# A minibinder against a bacterial adenine-specific DNA methyltransferase

The starting design is a 91-residue minibinder that lays two helices against a largely helical surface of a bacterial site-specific DNA methyltransferase (adenine-specific), possibly just one domain of the enzyme. Every structure and binding outcome here is computed, and none has been measured.

Target sequence: MNSTTIVQKLWNYCNILRDDGLSYGDYVEQLTFLLFLKMADEQTKPPFQRRDAAATIPAEYSWPALLKRDGDELEIHHRHTLEALGKQAGLIGVIFRKAQNKIQDPAKLRRLIADLND

Starting design: DDDDDDDEEYKEVIKKYMQIFKELLKLLADDAPGSDPRRLLSQIKLIMRIVEFLMALVAERGDDSEELRELREQVKEAAEEAREKIKKREQ

Structure prediction before any mutation:
Amino acid sequence: MNSTTIVQKLWNYCNILRDDGLSYGDYVEQLTFLLFLKMADEQTKPPFQRRDAAATIPAEYSWPALLKRDGDELEIHHRHTLEALGKQAGLIGVIFRKAQNKIQDPAKLRRLIADLND
Amino acid sequence: DDDDDDDEEYKEVIKKYMQIFKELLKLLADDAPGSDPRRLLSQIKLIMRIVEFLMALVAERGDDSEELRELREQVKEAAEEAREKIKKREQ
């Protein structure tokens, strides 16, 4: 029902990132990683209220850890996060194996994260 | 009481993510030349794993929604269409 607004946002960000040379495939990949981190965080909150991490995301690599960072620190942290999660066993490792951040402009990365947090 | 509202909010969150992933699959189907088809097919596989994870969350709560099952089928159809378009471009 409310997906139309989200689809419009996604399309707008796709166009912004294409100006930086990202293909649709690159954009979808990067968005998928961020969305997974967002989903894992939401599982700890209402309406899910899961206290153990079903996805087992360490707090230092969590969605809140992304939200508190900015600028070059954010980009460097996000690269480290993807690398670290790709080394984990289980589903997390499968999802993030060989994951690399391709949104190298920290301002655009920060903006995407902030809008997904909505 | 608001317990039924929490269940509806839960389902709406699941629907939101499934609809987002359906749109992402459509974007993959439209991807311009220059992307590796193996990489694109791997991305489709990853998205479908996440969709199945979301459906497992629904099943874990014992909450079986025809609307969510229909949306899951729509996502599967979008994934198959994207796979076919990607493979066709390489021929």
């Amino acid at each position: 029902m409310n997906s139309t607004t989200i689809v419009q946002k996604l399309w707008n960000y796709c166009n912004i990132l294409r100006d930086d040379g990202l293909s649709y495939g690159d954009y979808v990949e990067q968005l998928t990683f961020l969305l997974f981190l967002k989903m894992a965080d939401e599982q700890t909150k209402p309406p899910f209220q899961r206290r153990d991490a079903a996805a087992t995301i360490p707090a230092e690599y969590s969605w809140p850890a992304l939200l508190k960072r900015d600028g070059d620190e954010l980009e460097i942290h996000h690269r480290h996060t993807l690398e670290a999660l790709g080394k984990q066993a289980g589903l997390i490792g499968v999802i993030f194996r060989k994951a690399q951040n391709k949104i190298q402009d920290p301002a655009k990365l920060r903006r995407l994260i902030a809008d997904l947090n909505d | 009481d608001d317990d039924d509202d929490d269940d509806e909010e839960y389902k709406e969150v699941i629907k939101k993510y499934m609809q987002i992933f359906k749109e992402l699959l459509k974007l993959l189907a439209d991807d311009a030349p220059g992307s590796d088809p193996r990489r694109l097919l791997s991305q489709i596989k990853l998205i479908m794993r996440i969709v199945e994870f979301l459906m497992a969350l629904v099943a874990e709560r014992g909450d079986d929604s025809e609307e969510l099952r229909e949306l899951r089928e729509q996502v599967k159809e979008a994934a198959e269409e994207a796979r076919e378009k990607i493979k066709k471009r390489e021929q």

The binder's first helix runs from the target's Pro47–Phe48 loop, past Leu35 and Met39, to Trp11 and Tyr24. Its second helix lies alongside, reaching the target's Asp26, Glu29 and Ile95. All substitutions are in the binder.

## The ends of the first helix

It seems from the predictions that the p.Tyr10Trp/p.Leu28Phe variant binds much less strongly than the starting design. Tyr10 originally rests on the target's Pro47 and Phe48, and Leu28 on its Val28. Both replacements are bulkier and may crowd these sites, but the variant has no reliable pose to show whether either does.

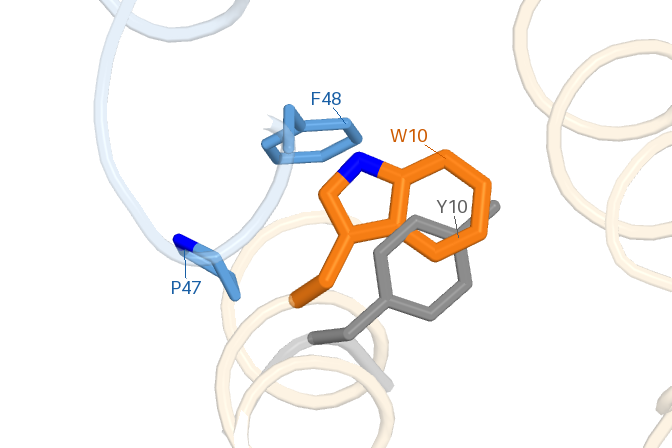
Close-up of p.Tyr10Trp, laid onto the earlier pose, with the old side chain gray, the new one orange and the target's Pro47 and Phe48 blue. Each close-up shows one of several predicted models, with close polar atoms joined by dashes; a bond that most other predictions lack is treated as absent in the text.

The pair p.Glu23Met/p.Asp31Leu is worth a look, because it impairs predicted binding. Met23 touches the target's Val7 just as the glutamate does. In the binder's loop, leucine packs against the target's Trp11 and Tyr24 but cannot make Asp31's hydrogen bonds to the backbone of target Tyr24 and Gly25. Losing those bonds is a plausible cost, though neither substitution is tested alone.

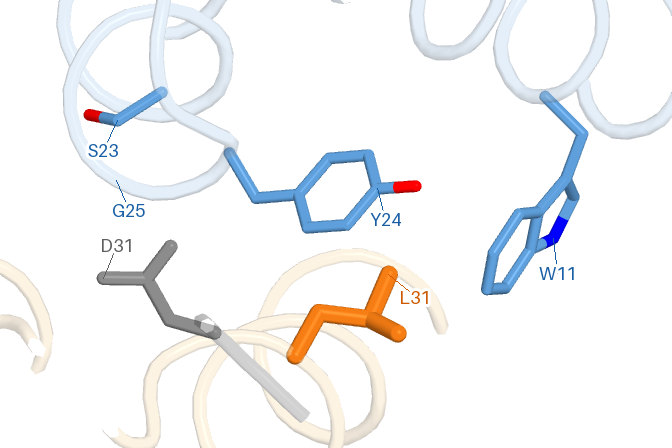
The p.Asp31Leu substitution beside the target's Trp11, Ser23, Tyr24 and Gly25.

In simulations of the complex, the p.Tyr10Lys/p.Leu46Gly variant is predicted to bind less favorably than the starting design. Lysine replaces the ring that lies on the target's Pro47 and Phe48. Glycine removes the side chain that meets target Thr32 and Ile95, and it also tends to loosen helices. Either could matter, and the new placement is too uncertain to interpret.

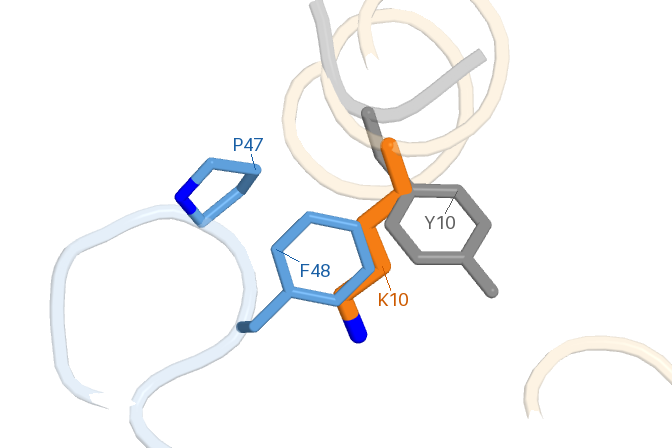
The p.Tyr10Lys substitution with the target's Pro47 and Phe48.

## The ends of the second helix

The p.Arg39Glu variant appears, by prediction, to bind less strongly than the starting design. Arg39 forms salt bridges with the target's Asp26 and Glu29, while also lying near its positive Lys102. No dependable pose emerges for the glutamate, but facing two acids with a third probably outweighs any attraction to the lysine.

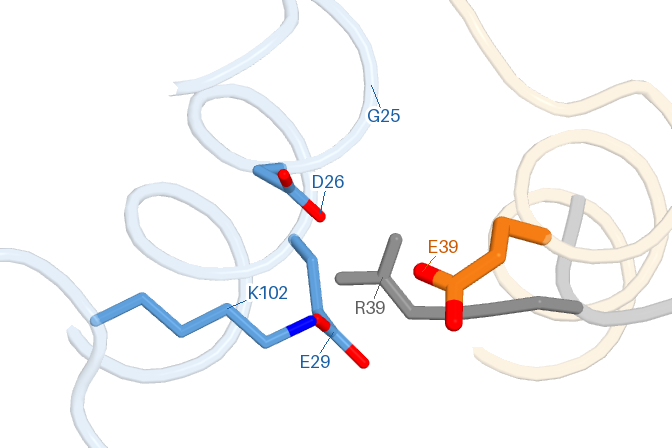
The p.Arg39Glu substitution among the target's Gly25, Asp26, Glu29 and Lys102.

The p.Leu57Lys substitution merits a look, because it greatly impairs predicted binding. Leu57 only grazes the target's Gln43 and Arg50, so its contacts do little to explain so large an effect. A charge may be unwelcome here, although the model cannot place the variant well enough to tell.

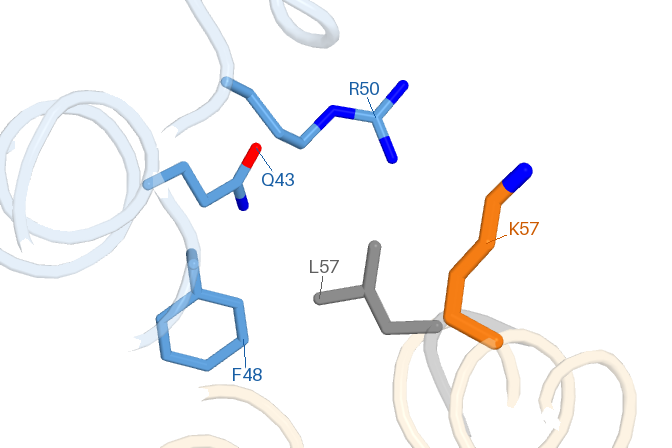
The p.Leu57Lys substitution, laid onto the earlier pose, near the target's Gln43, Phe48 and Arg50.

## The central aromatics and their polar surroundings

In the modelled complex, p.Tyr17Asn is expected to bind less favorably than the starting design. Tyr17 does two jobs, packing against the target's Leu35, Met39 and Glu42 and hydrogen-bonding to that glutamate. Asparagine is probably too short and polar to cover the same surface, and the variant finds no convincing pose.

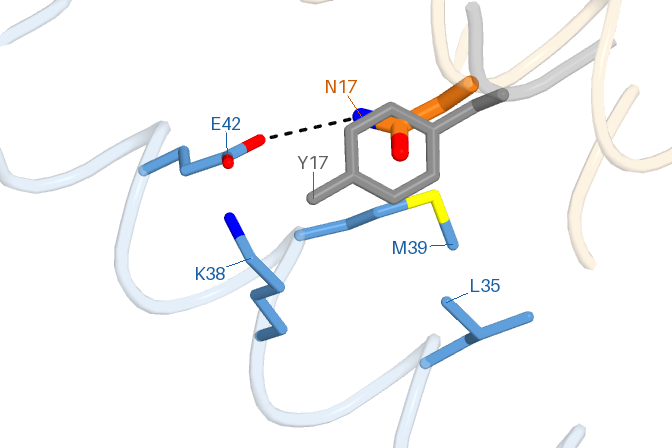
The p.Tyr17Asn substitution facing the target's Leu35, Lys38, Met39 and Glu42.

It seems that p.Phe21Tyr gives weaker predicted binding than the starting design. Phe21 sits against the target's hydrophobic Leu35 and Met39. Tyrosine adds only a hydroxyl, which may be costly to fit and bury there. This remains an inference, since the variant's position is unresolved.

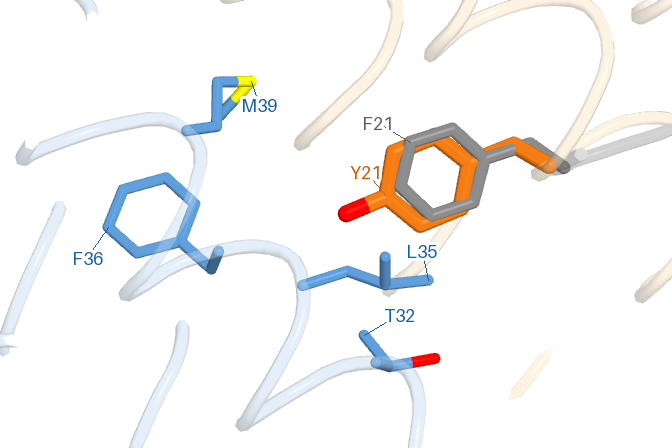
The p.Phe21Tyr substitution with the target's Thr32, Leu35, Phe36 and Met39.

The combination p.Tyr17Asn/p.Asp31Asn is worth examining, because it severely impairs predicted binding. It gives up the ring on the target's Leu35 and Met39 and neutralizes the aspartate that bonds to the target backbone at Tyr24 and Gly25. The drop exceeds that of p.Tyr17Asn alone, suggesting that Asn31 adds a cost, though there is no trustworthy pose to show how.

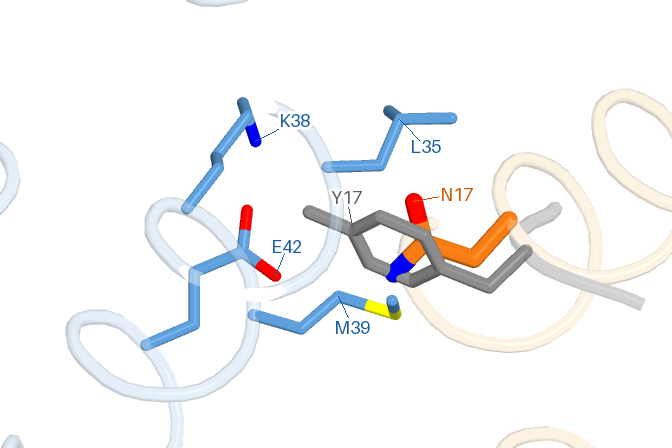
The p.Tyr17Asn substitution of this pair, by the target's Leu35, Lys38, Met39 and Glu42.

Simulations predict that the p.Gln19Lys/p.Arg39Glu variant will bind less favorably than the starting design, again without a settled pose. Gln19 merely brushes the target's Ser3, whereas Arg39 pairs with its Asp26 and Glu29. The result resembles that of p.Arg39Glu alone, so the charge reversal probably accounts for it, with no evident rescue from Lys19.

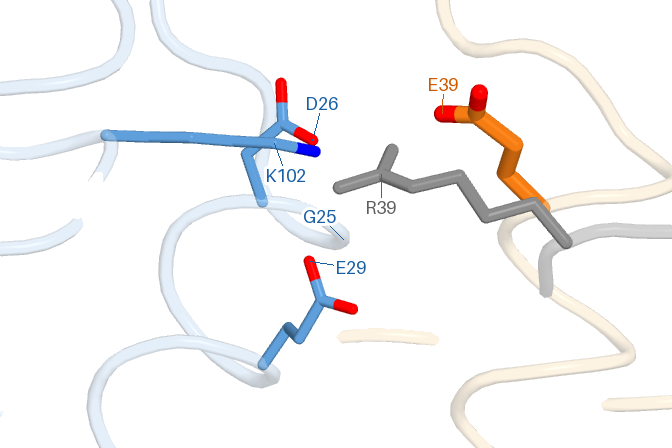
The p.Arg39Glu substitution of this pair, by the target's Gly25, Asp26, Glu29 and Lys102.

## The patch around the target's Trp11

The p.Leu27Ile variant seems, in the predictions, to bind more strongly than the starting design. Leucine here touches the target's Trp11 and Tyr27. Isoleucine keeps both and also reaches target Leu10, Tyr24 and Val28, while the binder's Leu46 loses contact with target Thr32. The two side chains are isomers, so the gain probably reflects shape, with a branch nearer the backbone fitting this hydrophobic patch more closely. This becomes the best design so far, and the next substitutions are made on it.

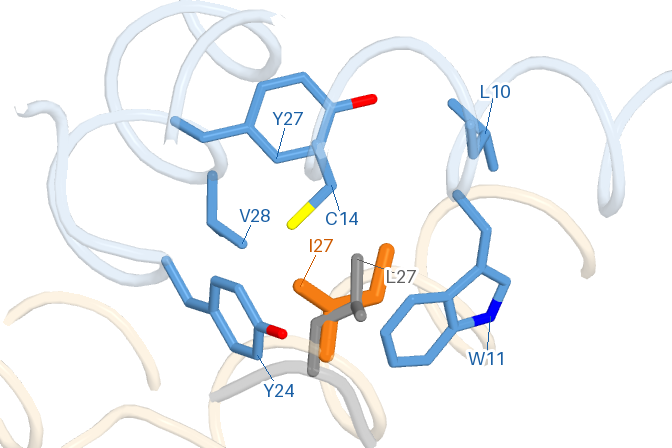
The p.Leu27Ile substitution among the target's Leu10, Trp11, Cys14, Tyr24, Tyr27 and Val28.

## The target's Ile6, Leu35 and Gln43

The pair p.Tyr17Arg/p.Leu57Trp deserves a look, because it sharply impairs predicted binding relative to the best design so far. Arginine could in principle pair with the target's Glu42, but it lacks the ring that covers target Leu35 and Met39. Tryptophan adds considerable bulk where Leu57 now rests on the target's Gln43. With no credible pose, the two effects cannot be separated.

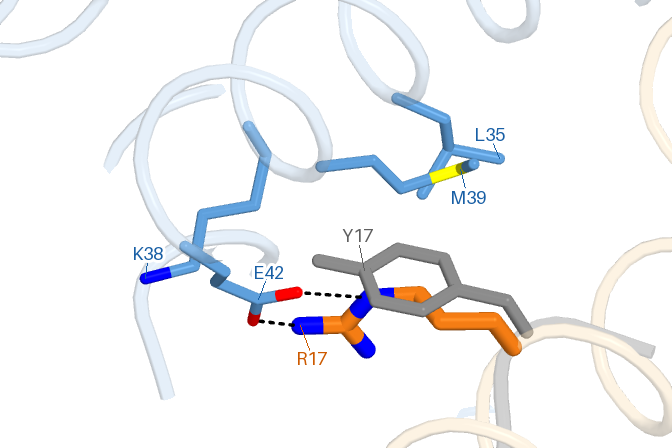
The p.Tyr17Arg substitution with the target's Leu35, Lys38, Met39 and Glu42.

In simulations, the p.Ile20Glu variant is predicted to bind less favorably than the best design so far. Ile20 packs against the target's Ile6, Leu10 and Leu35. The binder now adopts a different pose, in which Glu20 has no lasting contact with the target, so the hydrophobic packing appears to be lost with nothing in return.

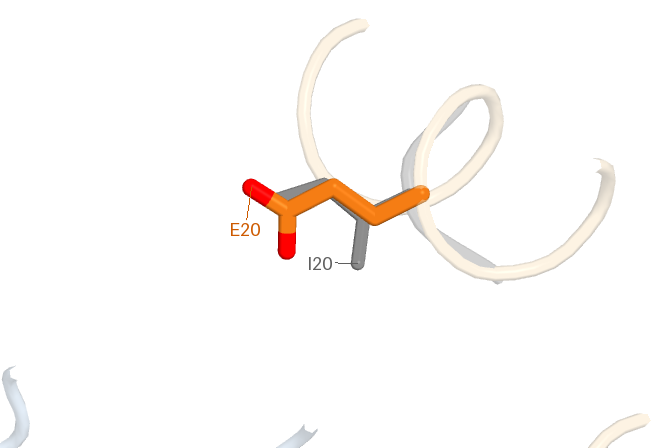
The p.Ile20Glu substitution, with the old binder laid onto the new pose and no target residue near enough to draw.

It seems that the p.Ile20Glu/p.Leu57Gln variant has stronger predicted binding than the best design so far. This time Glu20 packs against the target's Thr5, Ile6, Val7 and Leu35 and hydrogen-bonds to the backbone of Ile6 and Val7. These two residues begin a target helix, where exposed backbone NH groups suit a carboxylate. Gln57 replaces simple packing on the target's Gln43 with hydrogen bonds to that residue and to the backbone of target Asp52.

Elsewhere, the binder's Val13, Tyr17 and Glu23 pick up the target's Glu42, Lys38 and Gln8, respectively. Its Phe21 loses target Met39, and its Ile27 loses target Tyr24 and Tyr27. Because p.Ile20Glu alone fares worse, Gln57 makes the difference, perhaps by holding a pose in which Glu20 can reach the helix end. Gln57 is not tested without Glu20. Both are carried forward, along with Ile27.

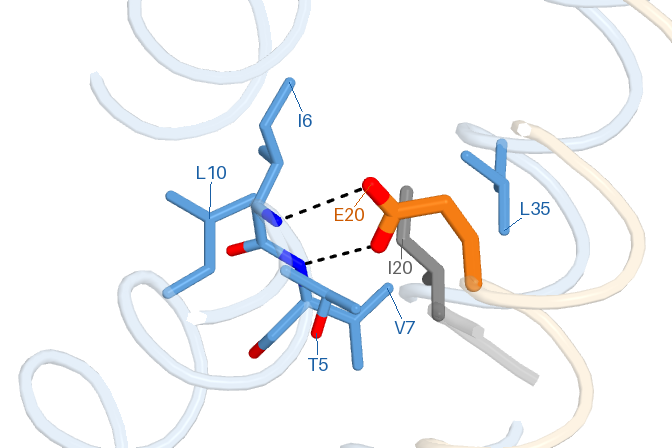
The p.Ile20Glu substitution of this pair, by the target's Thr5, Ile6, Val7, Leu10 and Leu35.

## The target's Pro47–Phe48 loop

The pair p.Glu9Leu/p.Glu52Leu is worth a look, because it greatly impairs predicted binding compared with the best design so far. The binder's Glu9 leans on the target's Pro47, and its Glu52 has no consistent partner. These sparse contacts do not explain the result, and the model cannot position the variant with confidence.

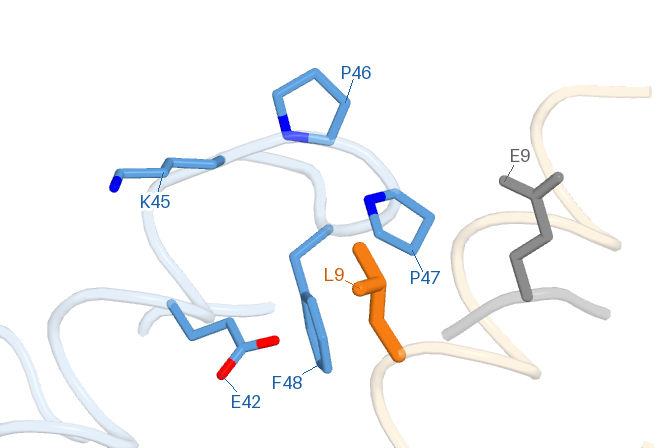
The p.Glu9Leu substitution, laid onto the earlier pose, beside the target's Glu42, Lys45, Pro46, Pro47 and Phe48.

In the simulated complex, p.Asp6Ile/p.Ile14Asn is predicted to bind less favorably than the best design so far. Asp6 packs on the target's Pro47, whereas isoleucine only skims that loop. Asn14 trades packing on target Phe48 for a hydrogen bond to target Gln43. Some contacts form elsewhere, but the binder's Leu24, Ile27 and Asp31 lose the target's Leu31, Val28 and Tyr24, respectively. The new bond apparently does not repay the lost packing.

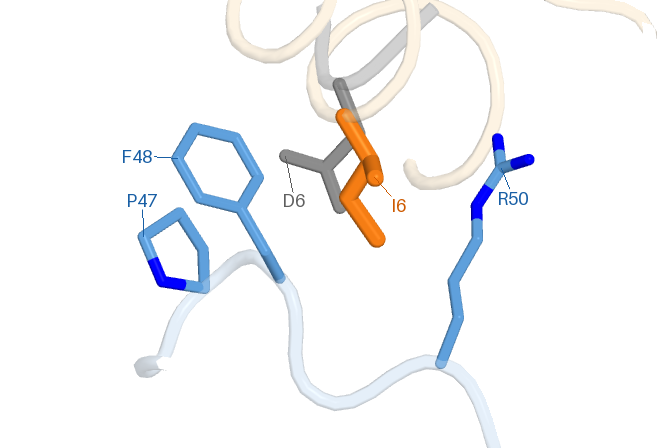
The p.Asp6Ile substitution near the target's Pro47, Phe48 and Arg50.

## The hydrophobic center and its flanks

The p.Ile50Val variant appears in the predictions to bind much less strongly than the best design so far. Ile50 spans the target's Phe36 and Ile95, while valine, one carbon smaller, touches only Phe36. The pose shifts: the binder's Phe53 gains target Met39, but Tyr17 and Glu20 both leave target Leu35, and Val13 leaves target Glu42. Ile50 may therefore help seat both helices.

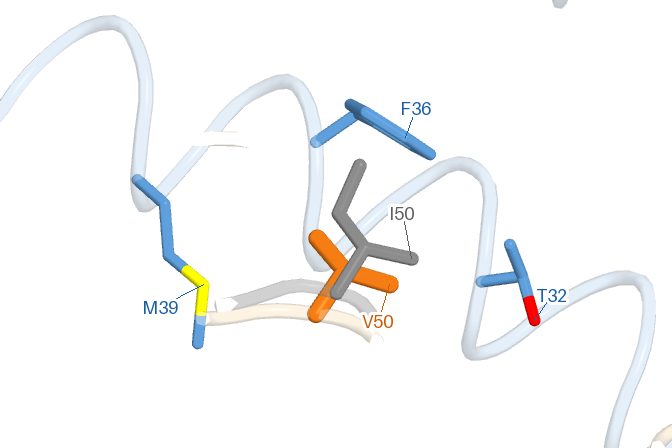
The p.Ile50Val substitution, with the old binder laid onto the new pose, by the target's Thr32, Phe36 and Met39.

The pair p.Phe21Tyr/p.Gln57Glu merits attention, because it leaves predicted binding far below that of the best design so far. Tyr21 keeps the contact with the target's Leu35, adds Thr32 and hydrogen-bonds to the backbone of target Thr32 and Phe36. Glu57, whose carboxylate cannot donate hydrogen bonds, loses both of the glutamine's bonds, and the salt bridge from binder Arg61 to target Asp52 disappears. That loss is a likely contributor, but Tyr21 is also unfavorable alone in the starting design.

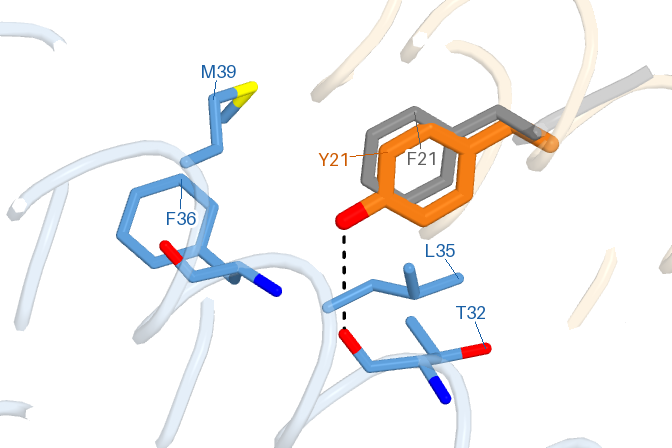
The p.Phe21Tyr substitution of this pair, by the target's Thr32, Leu35, Phe36 and Met39.

In simulations, the p.Arg39Lys/p.Leu54Lys variant is predicted to bind much less favorably than the best design so far. Lys39 keeps the salt bridge to the target's Asp26 but loses the one to Glu29. Lys54 still packs on target Met39 and adds a hydrogen bond to target Gln43, yet brings a charge to a hydrophobic site. The binder's Ile27 also loses target Val28, and its Ser35 loses a bond to target Ser23. Either lysine, or both, could be responsible.

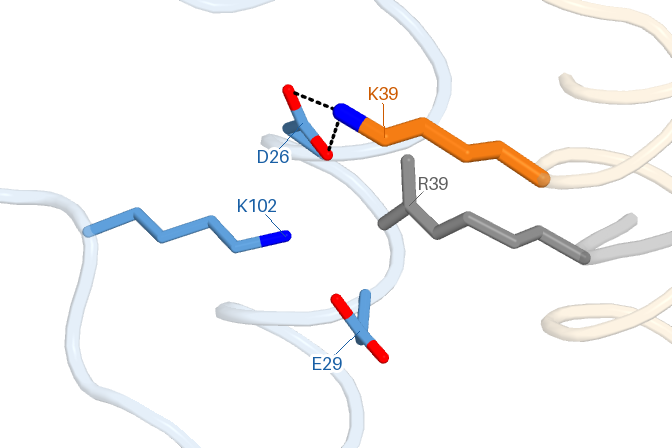
The p.Arg39Lys substitution with the target's Asp26, Glu29 and Lys102.

## The whole interface

The best design overall is p.Ile20Glu/p.Leu27Ile/p.Leu57Gln. It is predicted to bind far better than the starting design, with a confidently modelled interface.

Final design: DDDDDDDEEYKEVIKKYMQEFKELLKILADDAPGSDPRRLLSQIKLIMRIVEFLMAQVAERGDDSEELRELREQVKEAAEEAREKIKKREQ

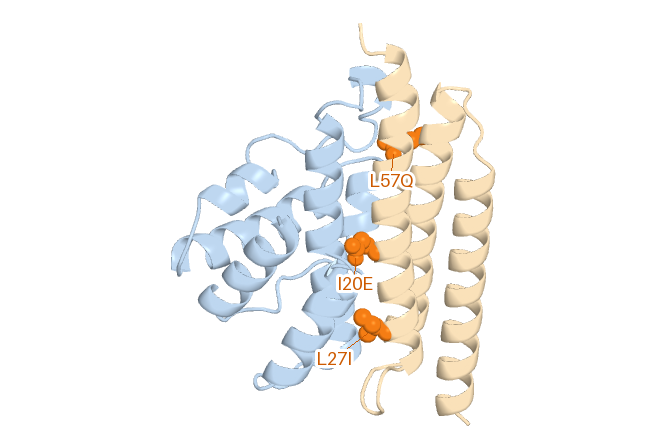
The whole final complex, with the target pale blue, the binder pale orange and the side chains that differ from the start as orange spheres.

The predictions favor a closely fitted hydrophobic center. In the binder, that means Tyr17 on the target's Leu35, Met39 and Glu42, Phe21 on its Leu35, Ile27 on its Trp11 and Val28, and Ile50 between its Phe36 and Ile95. Paired substitutions give weaker support for keeping Tyr10 and Ile14 on target Phe48, Leu54 on target Met39 and Asp31 in the binder's loop.

Around that center, they favor specific polar partners: Arg39 for the target's Asp26 and Glu29, and a neutral Gln57 for its Gln43 and Asp52 backbone. Glu20 suits the start of the target's first helix, but is favored only in the design that also has Gln57.

The predictions argue against shrinking binder positions 17 or 50, adding a hydroxyl at 21, reversing the charge at 39 or placing a charge at 57. A new hydrogen bond is not enough to recommend a substitution, since several variants gain one while losing other contacts and are predicted to bind less well.